# Reshaping an antibody against a DUF2383 protein

The target was a DUF2383 domain-containing protein from Eubacteriales: MEDSEALLRFIHKNAAMGVGTLPQALSLPQSRAMTSALQDQLREYRSIAARSQSYAKEKGLHLKGPGSAALTMSGMMLRAQTALDPSTSKLAEMMIQGSTMGTVEMTRRLHQLSDQSDPELVSLGRQLLQTEEQNIQQMKRFL

The starting binder was an antibody Fv: VH: EVQLQQSGPELVKPGASVKMSCKASGYTFTFFMMHWVKQKPGQGLEWIGYIQMFRGTPKYNEKFKGKATLTSDKSSSTAYMELSSLTSEDSAVYYCARSLFFKYWGQGTLVTVSA VL: DIVMTQSPATLSVTPGDRVSLSCRASQSAKIRLHWYRQKSHESPRLLIKYNSRRESGIPSRFSGSGSGSDFTLSINSVEPEDVGVYYCQNVYSSNYTFGSGTKLEIK

This is the structural model for those sequences.
């Protein structure tokens, strides 16, 4: 139970961070192709966040999103980096770095917890993992 | 409110196939798995498998691999189960049930395989 | 594979009796266990989730306990509406297994 709750909170936190961060990236000037890619990624993170909330509701749990400080910090870092290098390639690099960190930790948690977690929770974690992996491949095209 | 409406009873011949449906309403269809459960007359419950809706990916009880095929249609919020090569052992009521912890069940589909 | 054995197979009781229904797993594992009741000619109904958590709308006379390989559903004062077949269900490693069932009937 405690491990499953922690896994759920991790999945939701990461998806919700994407939901909070991607609109900030979308407010920056970028190509139509990059804008479309980021919008697709935002839809996926929104879906994962909503699915995790539905799971929490069935379990009687309350999920918190990322703190406002974390979202403010990521926004300030994004604006600072794009002021120094406004290229699409730099934005793609930053997106890849963020998604890679998510992939590593999600993989570790699934390896450790999948057999003892609800199949629905494992499925949700794999959805996040797949989304992060797909996002990395998508962003590589802009490097 | 969550509802699972299953298709009506089927009377079929040995060796044939049958495909039944489970139409879901009252929740976001792609957020939950759909399970299928077999119950022969006067007997207990037997788990067949589930289908994961966001990718349409099934998982089967080993006993039912090759017998049951699980699919879904997101646009109609409907899950399907097809049973192949029917024998009298397949005569049963078949339920759909939604994850998590099978809180919601369909009303059942009676399949009768008669010579 | 984990086999779930329920006992007794049939339990005949008088209204007001306290009863206990047993569900035993073939392995001591970190299984997730749920309890259902099926009344005649109806779909099963979820009673207890995760061993001991009563589902919304289930009367307080129902309680669940146990861990490891031994699980118990208790009804502290049986009512006539409790007639039916009770199933435990294990969930482990993405597999689902129902127990053999216990039929509860009124004398």
């Amino acid at each position: 139970m405690e491990d499953s709750e922690a896994l759920l909170r991790f999945i939701h936190k990461n998806a919700a961070m994407g939901v909070g961060t991607l609109p900030q990236a979308l407010s920056l000037p970028q190509s139509r192709a990059m804008t479309s890619a980021l919008q697709d990624q935002l839809r996926e993170y929104r879906s994962i966040a909503a699915r995790s909330q539905s799971y929490a509701k069935e379990k009687g749990l309350h999920l918190k999103g990322p703190g406002s400080a974390a979202l403010t910090m990521s926004g300030m870092m994004l604006r600072a980096q794009t002021a120094l290098d406004p290229s699409t390639s730099k934005l793609a690099e930053m997106m890849i770095q963020g998604s890679t960190m998510g992939t590593v930790e999600m993989t570790r948690r699934l390896h450790q917890l999948s057999d003892q977690s609800d199949p629905e929770l494992v499925s949700l974690g794999r959805q996040l993992l797949q989304t992060e992996e797909q996002n990395i491949q998508q962003m590589k095209r802009f490097l | 409110e969550v509802q699972l409406q299953q298709s009506g009873p089927e009377l079929v011949k040995p060796g044939a196939s049958v495909k039944m449906s489970c139409k879901a309403s009252g929740y976001t269809f792609t957020f939950f798995m759909m399970h299928w459960v077999k119950q022969k007359p006067g007997q207990g419950l037997e788990w067949i498998g589930y289908i994961q809706m966001f990718r349409g990916t099934p998982k089967y009880n080993e006993k039912f691999k090759g017998k049951a095929t699980l699919t879904s249609d997101k646009s109609s919020s409907t899950a399907y189960m097809e049973l192949s090569s029917l024998t009298s052992e397949d005569s049963a009521v078949y339920y759909c049930a939604r994850s998590l912890f099978f809180k919601y069940w369909g009303q059942g589909t009676l399949v009768t395989v008669s010579a | 594979d984990i086999v779930m054995t329920q006992s007794p197979a049939t339990l005949s009781v008088t209204p007001g009796d306290r009863v206990s229904l047993s569900c035993r797993a073939s392995q001591s594992a970190k299984i997730r266990l749920h309890w259902y009741r099926q009344k005649s000619h109806e779909s099963p109904r979820l009673l207890i989730k995760y061993n001991s958590r009563r589902e919304s709308g289930i009367p307080s006379r129902f309680s669940g306990s146990g861990s490891g390989s031994d699980f118990t559903l208790s009804i502290n004062s049986v009512e006539p509406e409790d007639v039916g077949v009770y199933y435990c269900q294990n969930v482990y490693s993405s597999n689902y297994t129902f127990g053999s069932g216990t039929k509860l009937e009124i004398k």

The site spanned two helical stretches of the target, S47 to K59 and P119 to Q130, plus a loop carrying D115 and Q116. Antibody residues are marked heavy or light and numbered sequentially along each chain; unmarked residues belong to the target. Every structure, gain, loss and tie here was computed, not measured.

## Round 1

The heavy changes were R to N at position 98 and F to K at 101; the light changes were R to H at 53 and Y to R at 92. Heavy R98 had formed a salt bridge with E58, and heavy F101 had rested against E58 and K59. The light residues had only grazed K59 and D115, respectively.

The variant ranked far worse than the start and could not be placed reliably. Losing two partners of E58 may have contributed. The start remained the parent, the best design so far.

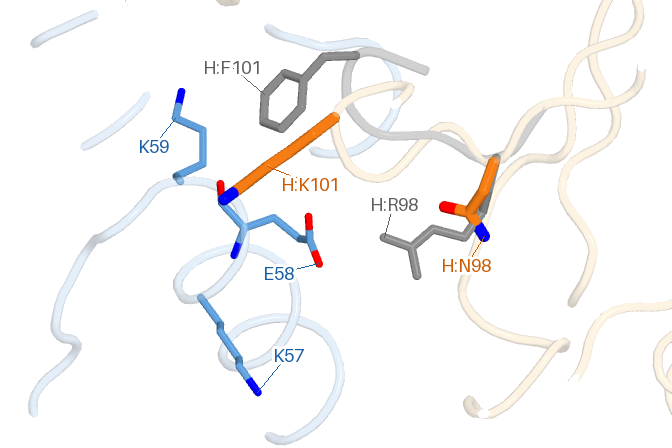
Heavy R to N at 98 and F to K at 101, overlaid on the parent's pose near K57, E58 and K59, with old side chains gray, new ones orange and target residues blue. Throughout, dashed lines are the polar contacts of just the one model drawn; the description keeps to bonds found in a majority of the models.

## Round 2

Heavy F to L at position 31 and F to Y at 32 accompanied light R to F at 32 and Y to L at 96. The heavy pair had covered A50, R51, S54 and E58. Light R32 had bonded to the loop backbone and D118, while light Y96 had touched P119.

This was a far poorer predicted binder. Its placement was uncertain, and no single change could be blamed.

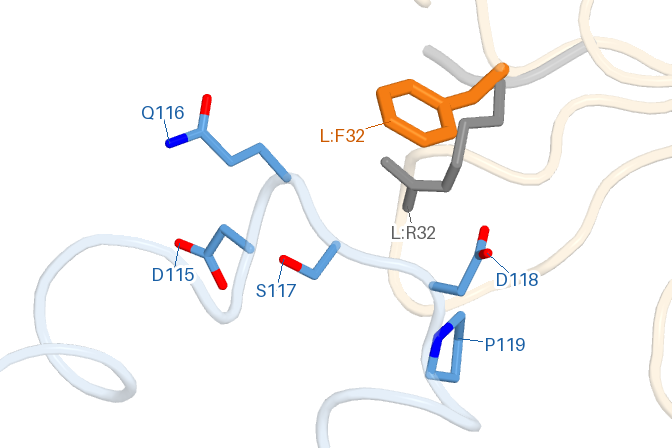
Light R to F at 32, overlaid on the parent's pose beside D115 through P119.

## Round 3

The light chain went from S to K at position 93, where serine had hydrogen-bonded to D115.

The design ranked better and became the parent. Lysine lay against D115 without those bonds, while heavy F31 and F32 gained contacts with Y55. A positive charge near the acidic loop may have helped, although no salt bridge appeared.

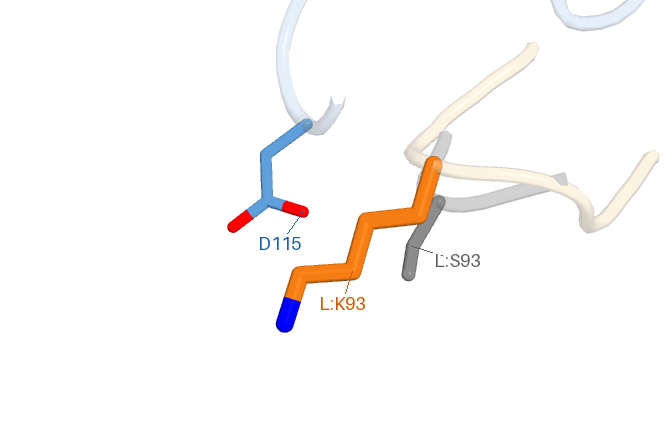
Light S to K at 93, beside D115.

## Round 4

Light K to T at position 93 replaced the lysine lying against D115.

Binding was predicted to be weaker, so lysine stayed. Threonine scarcely reached D115, and heavy R55 lost its hydrogen bond to Q130. Like serine, threonine may have lacked useful length or charge.

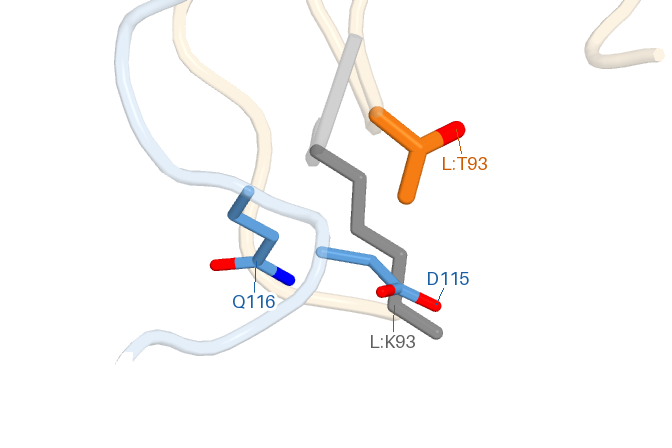
Light K to T at 93, near D115 and Q116.

## Round 5

The heavy chain took F to H at position 32, Y to R at 50, R to P at 98 and L to Q at 100. Heavy Y50 had brushed P119; the others had together engaged S54, Y55, E58, K59 and E120.

The result ranked far worse, with no dependable bound arrangement. Proline could not preserve the E58 salt bridge and may have distorted its own loop, but its effect was not isolated.

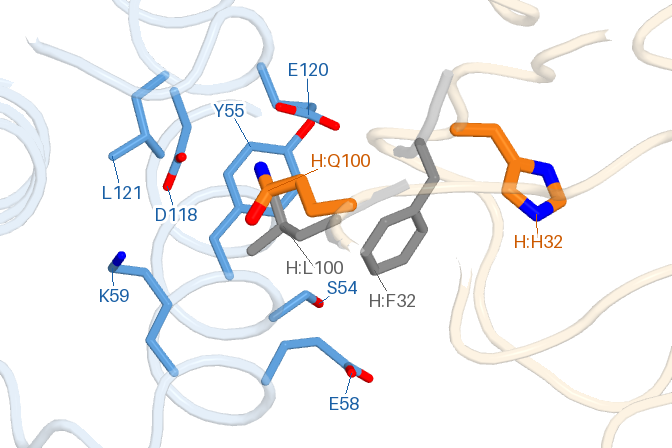
Heavy L to Q at 100 and F to H at 32, overlaid on the parent's pose near S54, Y55, E58, K59 and E120.

## Round 6

Heavy F to Y at position 101 added a hydroxyl to the ring resting on E58.

This design was predicted to bind far more weakly. Tyrosine hydrogen-bonded to E58, but heavy F31 and F32 lost their Y55 contacts. Accommodating the hydroxyl may have cost more than the new bonds repaid.

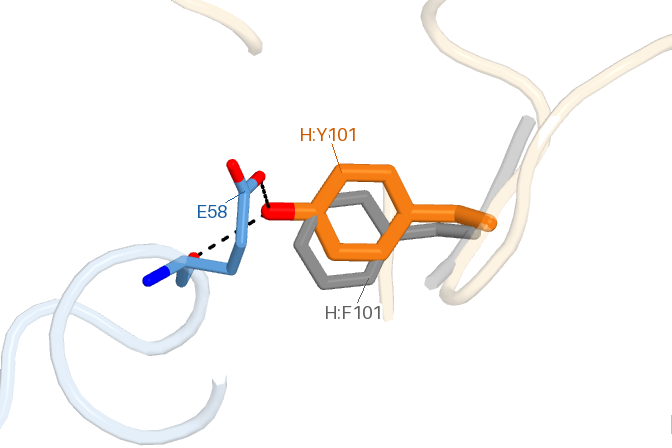
Heavy F to Y at 101, beside E58.

## Round 7

Heavy F to W at position 31, L to Q at 100 and F to Y at 101 joined light R to G at 32. The heavy residues had lined the helix from A50 to K59 and touched E120; light R32 had held Q116 through D118.

The combination was far inferior by the score and gave no trustworthy pose. Heavy Y101, costly alone, was a plausible contributor.

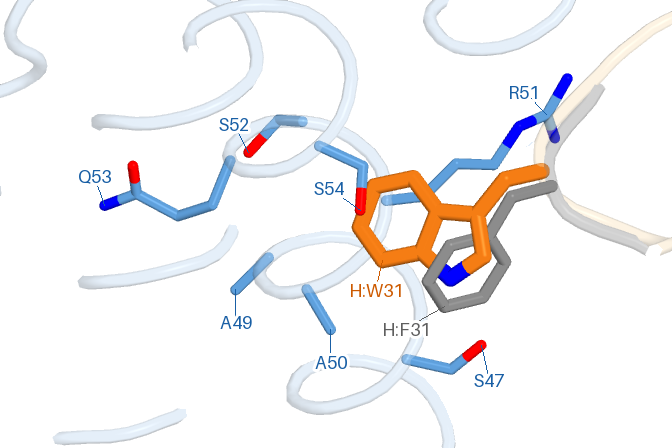
Heavy F to W at 31, overlaid on the parent's pose near S47, A50, R51 and S54.

## Round 8

Heavy L to I at position 100 shifted the branching of a side chain nestled against Y55, K59 and E120.

It ranked worse. Isoleucine kept Y55 and E120 but traded K59 for E58, while heavy F31 and F32 lost Y55. Shape seemed to matter here beyond hydrophobicity.

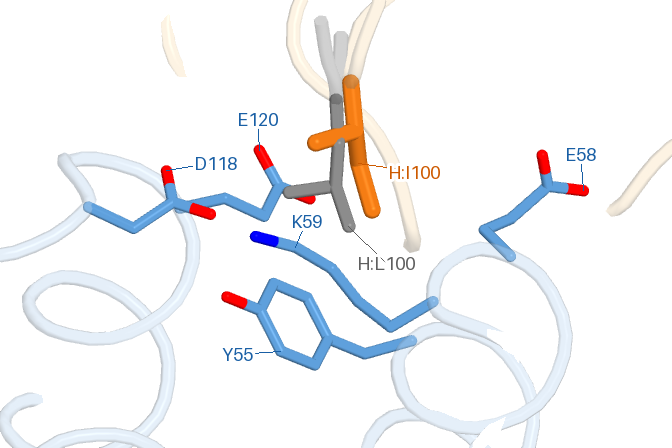
Heavy L to I at 100, among Y55, E58, K59 and E120.

## Round 9

Next came heavy F to Y at position 31. Phenylalanine had touched A50, R51 and S54, with backbone hydrogen bonds to R51 and Y55.

The variant was a far poorer predicted binder. Tyrosine kept the R51 bond but lay against S47 and A50, suggesting that the more polar ring sat differently along the helix.

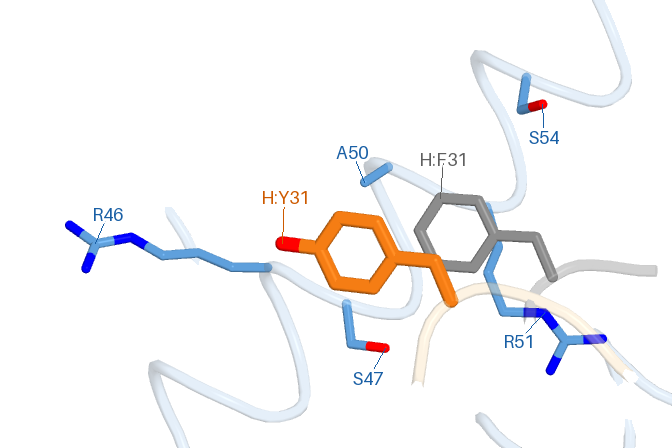
Heavy F to Y at 31, near S47, A50, R51 and S54.

## Round 10

Heavy F to T at position 54 replaced a ring that had leaned on Q127.

The design was predicted to bind worse. Threonine only skimmed R51 and Q127, probably being too short to cover that surface.

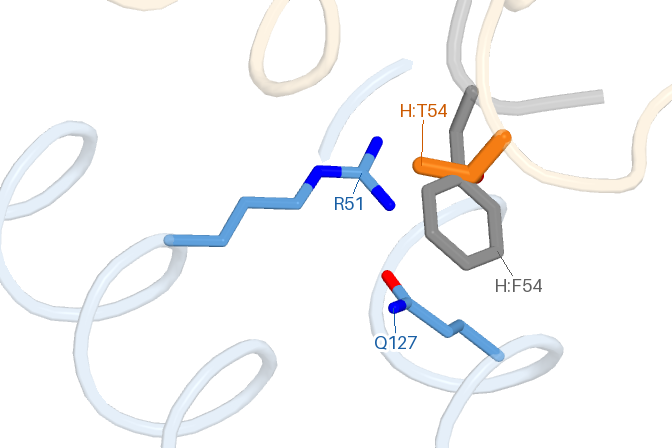
Heavy F to T at 54, near R51 and Q127.

## Round 11

This round combined heavy F to H at position 32, Q to D at 52 and S to G at 99 with light Y to R at 96. Heavy F32 had covered S54, Y55 and E58; the others had contacted S123, E120 and P119, respectively.

It ranked about level, and the parent stayed. Heavy H32 hydrogen-bonded to S54 and heavy D52 to S123. Heavy G99 and light R96 made little contact, but heavy Y50 settled against P119. Gains and losses may have cancelled.

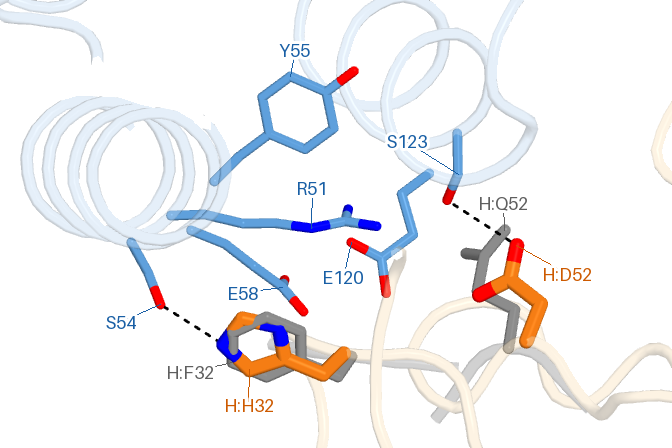
Heavy F to H at 32 and Q to D at 52, near S54, Y55, E58 and S123.

## Round 12

Heavy Q to D at position 52 and F to Q at 54 came with light R to K at 32 and K to T at 93. In order, the old residues had contacted S123, Q127, the Q116 to D118 stretch, and D115.

Predicted to bind more tightly, this became the parent. Heavy D52 kept the S123 hydrogen bond, and heavy Q54 formed one with Q127. Light K32 had no lasting contact and light T93 only faint ones, while light Y92 met Q116 and heavy Y50 met P119. Since light T93 had ranked worse alone, the other changes perhaps compensated.

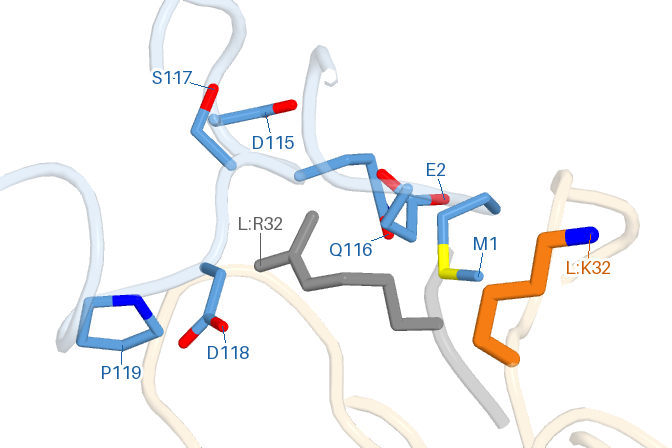
Light R to K at 32, near D115 through P119.

## Round 13

The change was heavy M to F at position 33, where methionine had lain against P119 and E120.

This was a better predicted binder and was carried forward. Phenylalanine kept both contacts and added S123, plausibly filling the space more fully. Heavy F31 and F32 regained Y55, while heavy Q54 touched R51 and lost its Q127 hydrogen bond.

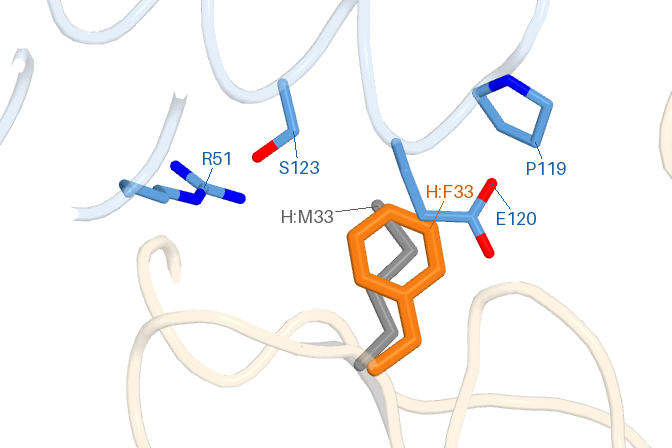
Heavy M to F at 33, beside P119, E120 and S123.

## Round 14

Heavy R to F at position 55 replaced an arginine resting against R126.

The ranking was essentially unchanged, so arginine stayed. The ring spread over S123, R126 and Q127, but heavy F31 and F32 lost Y55, possibly offsetting the gain.

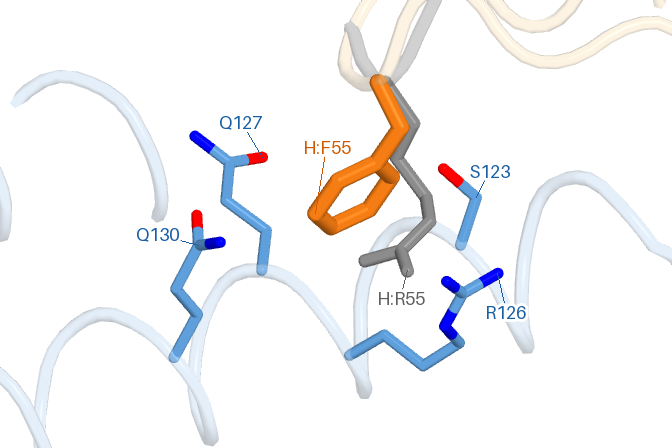
Heavy R to F at 55, near S123, R126, Q127 and Q130.

## What the predictions favored

The best design came from round 13 and ranked far better than the start: VH: EVQLQQSGPELVKPGASVKMSCKASGYTFTFFFMHWVKQKPGQGLEWIGYIDMQRGTPKYNEKFKGKATLTSDKSSSTAYMELSSLTSEDSAVYYCARSLFFKYWGQGTLVTVSA VL: DIVMTQSPATLSVTPGDRVSLSCRASQSAKIKLHWYRQKSHESPRLLIKYNSRRESGIPSRFSGSGSGSDFTLSINSVEPEDVGVYYCQNVYTSNYTFGSGTKLEIK

It carried heavy F33, D52 and Q54 with light K32 and T93, and its interface was modelled with confidence.

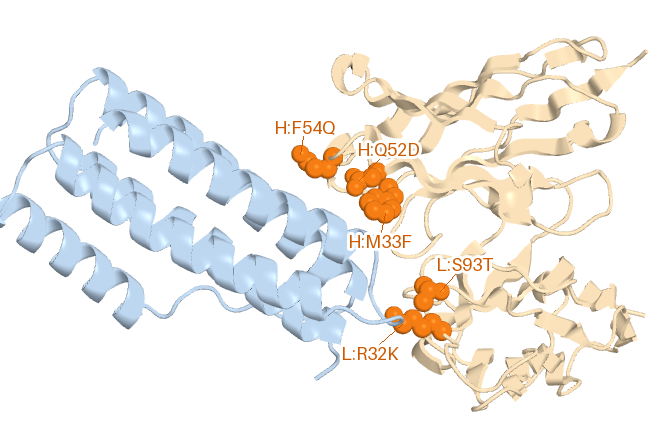
The final complex, with the target pale blue, the binder pale orange and side chains differing from the start as orange spheres.

Along the A50 to K59 helix, the predictions favored hydrophobic side chains at heavy F31, F32, L100 and F101, alongside a salt bridge from heavy R98 to E58 that was never tested alone. On the other helix, they favored an aromatic ring at heavy 33 over P119, a hydrogen-bonding partner for S123 at heavy 52, and enough length at heavy 54 to reach Q127. Light K30, Y92 and T93 covered the loop, with the lysine pairing with D115.

The changes to avoid were tyrosine at heavy 31 or 101, isoleucine at heavy 100 and threonine at heavy 54. On the A50 to K59 helix, even one added hydroxyl carried a large predicted cost.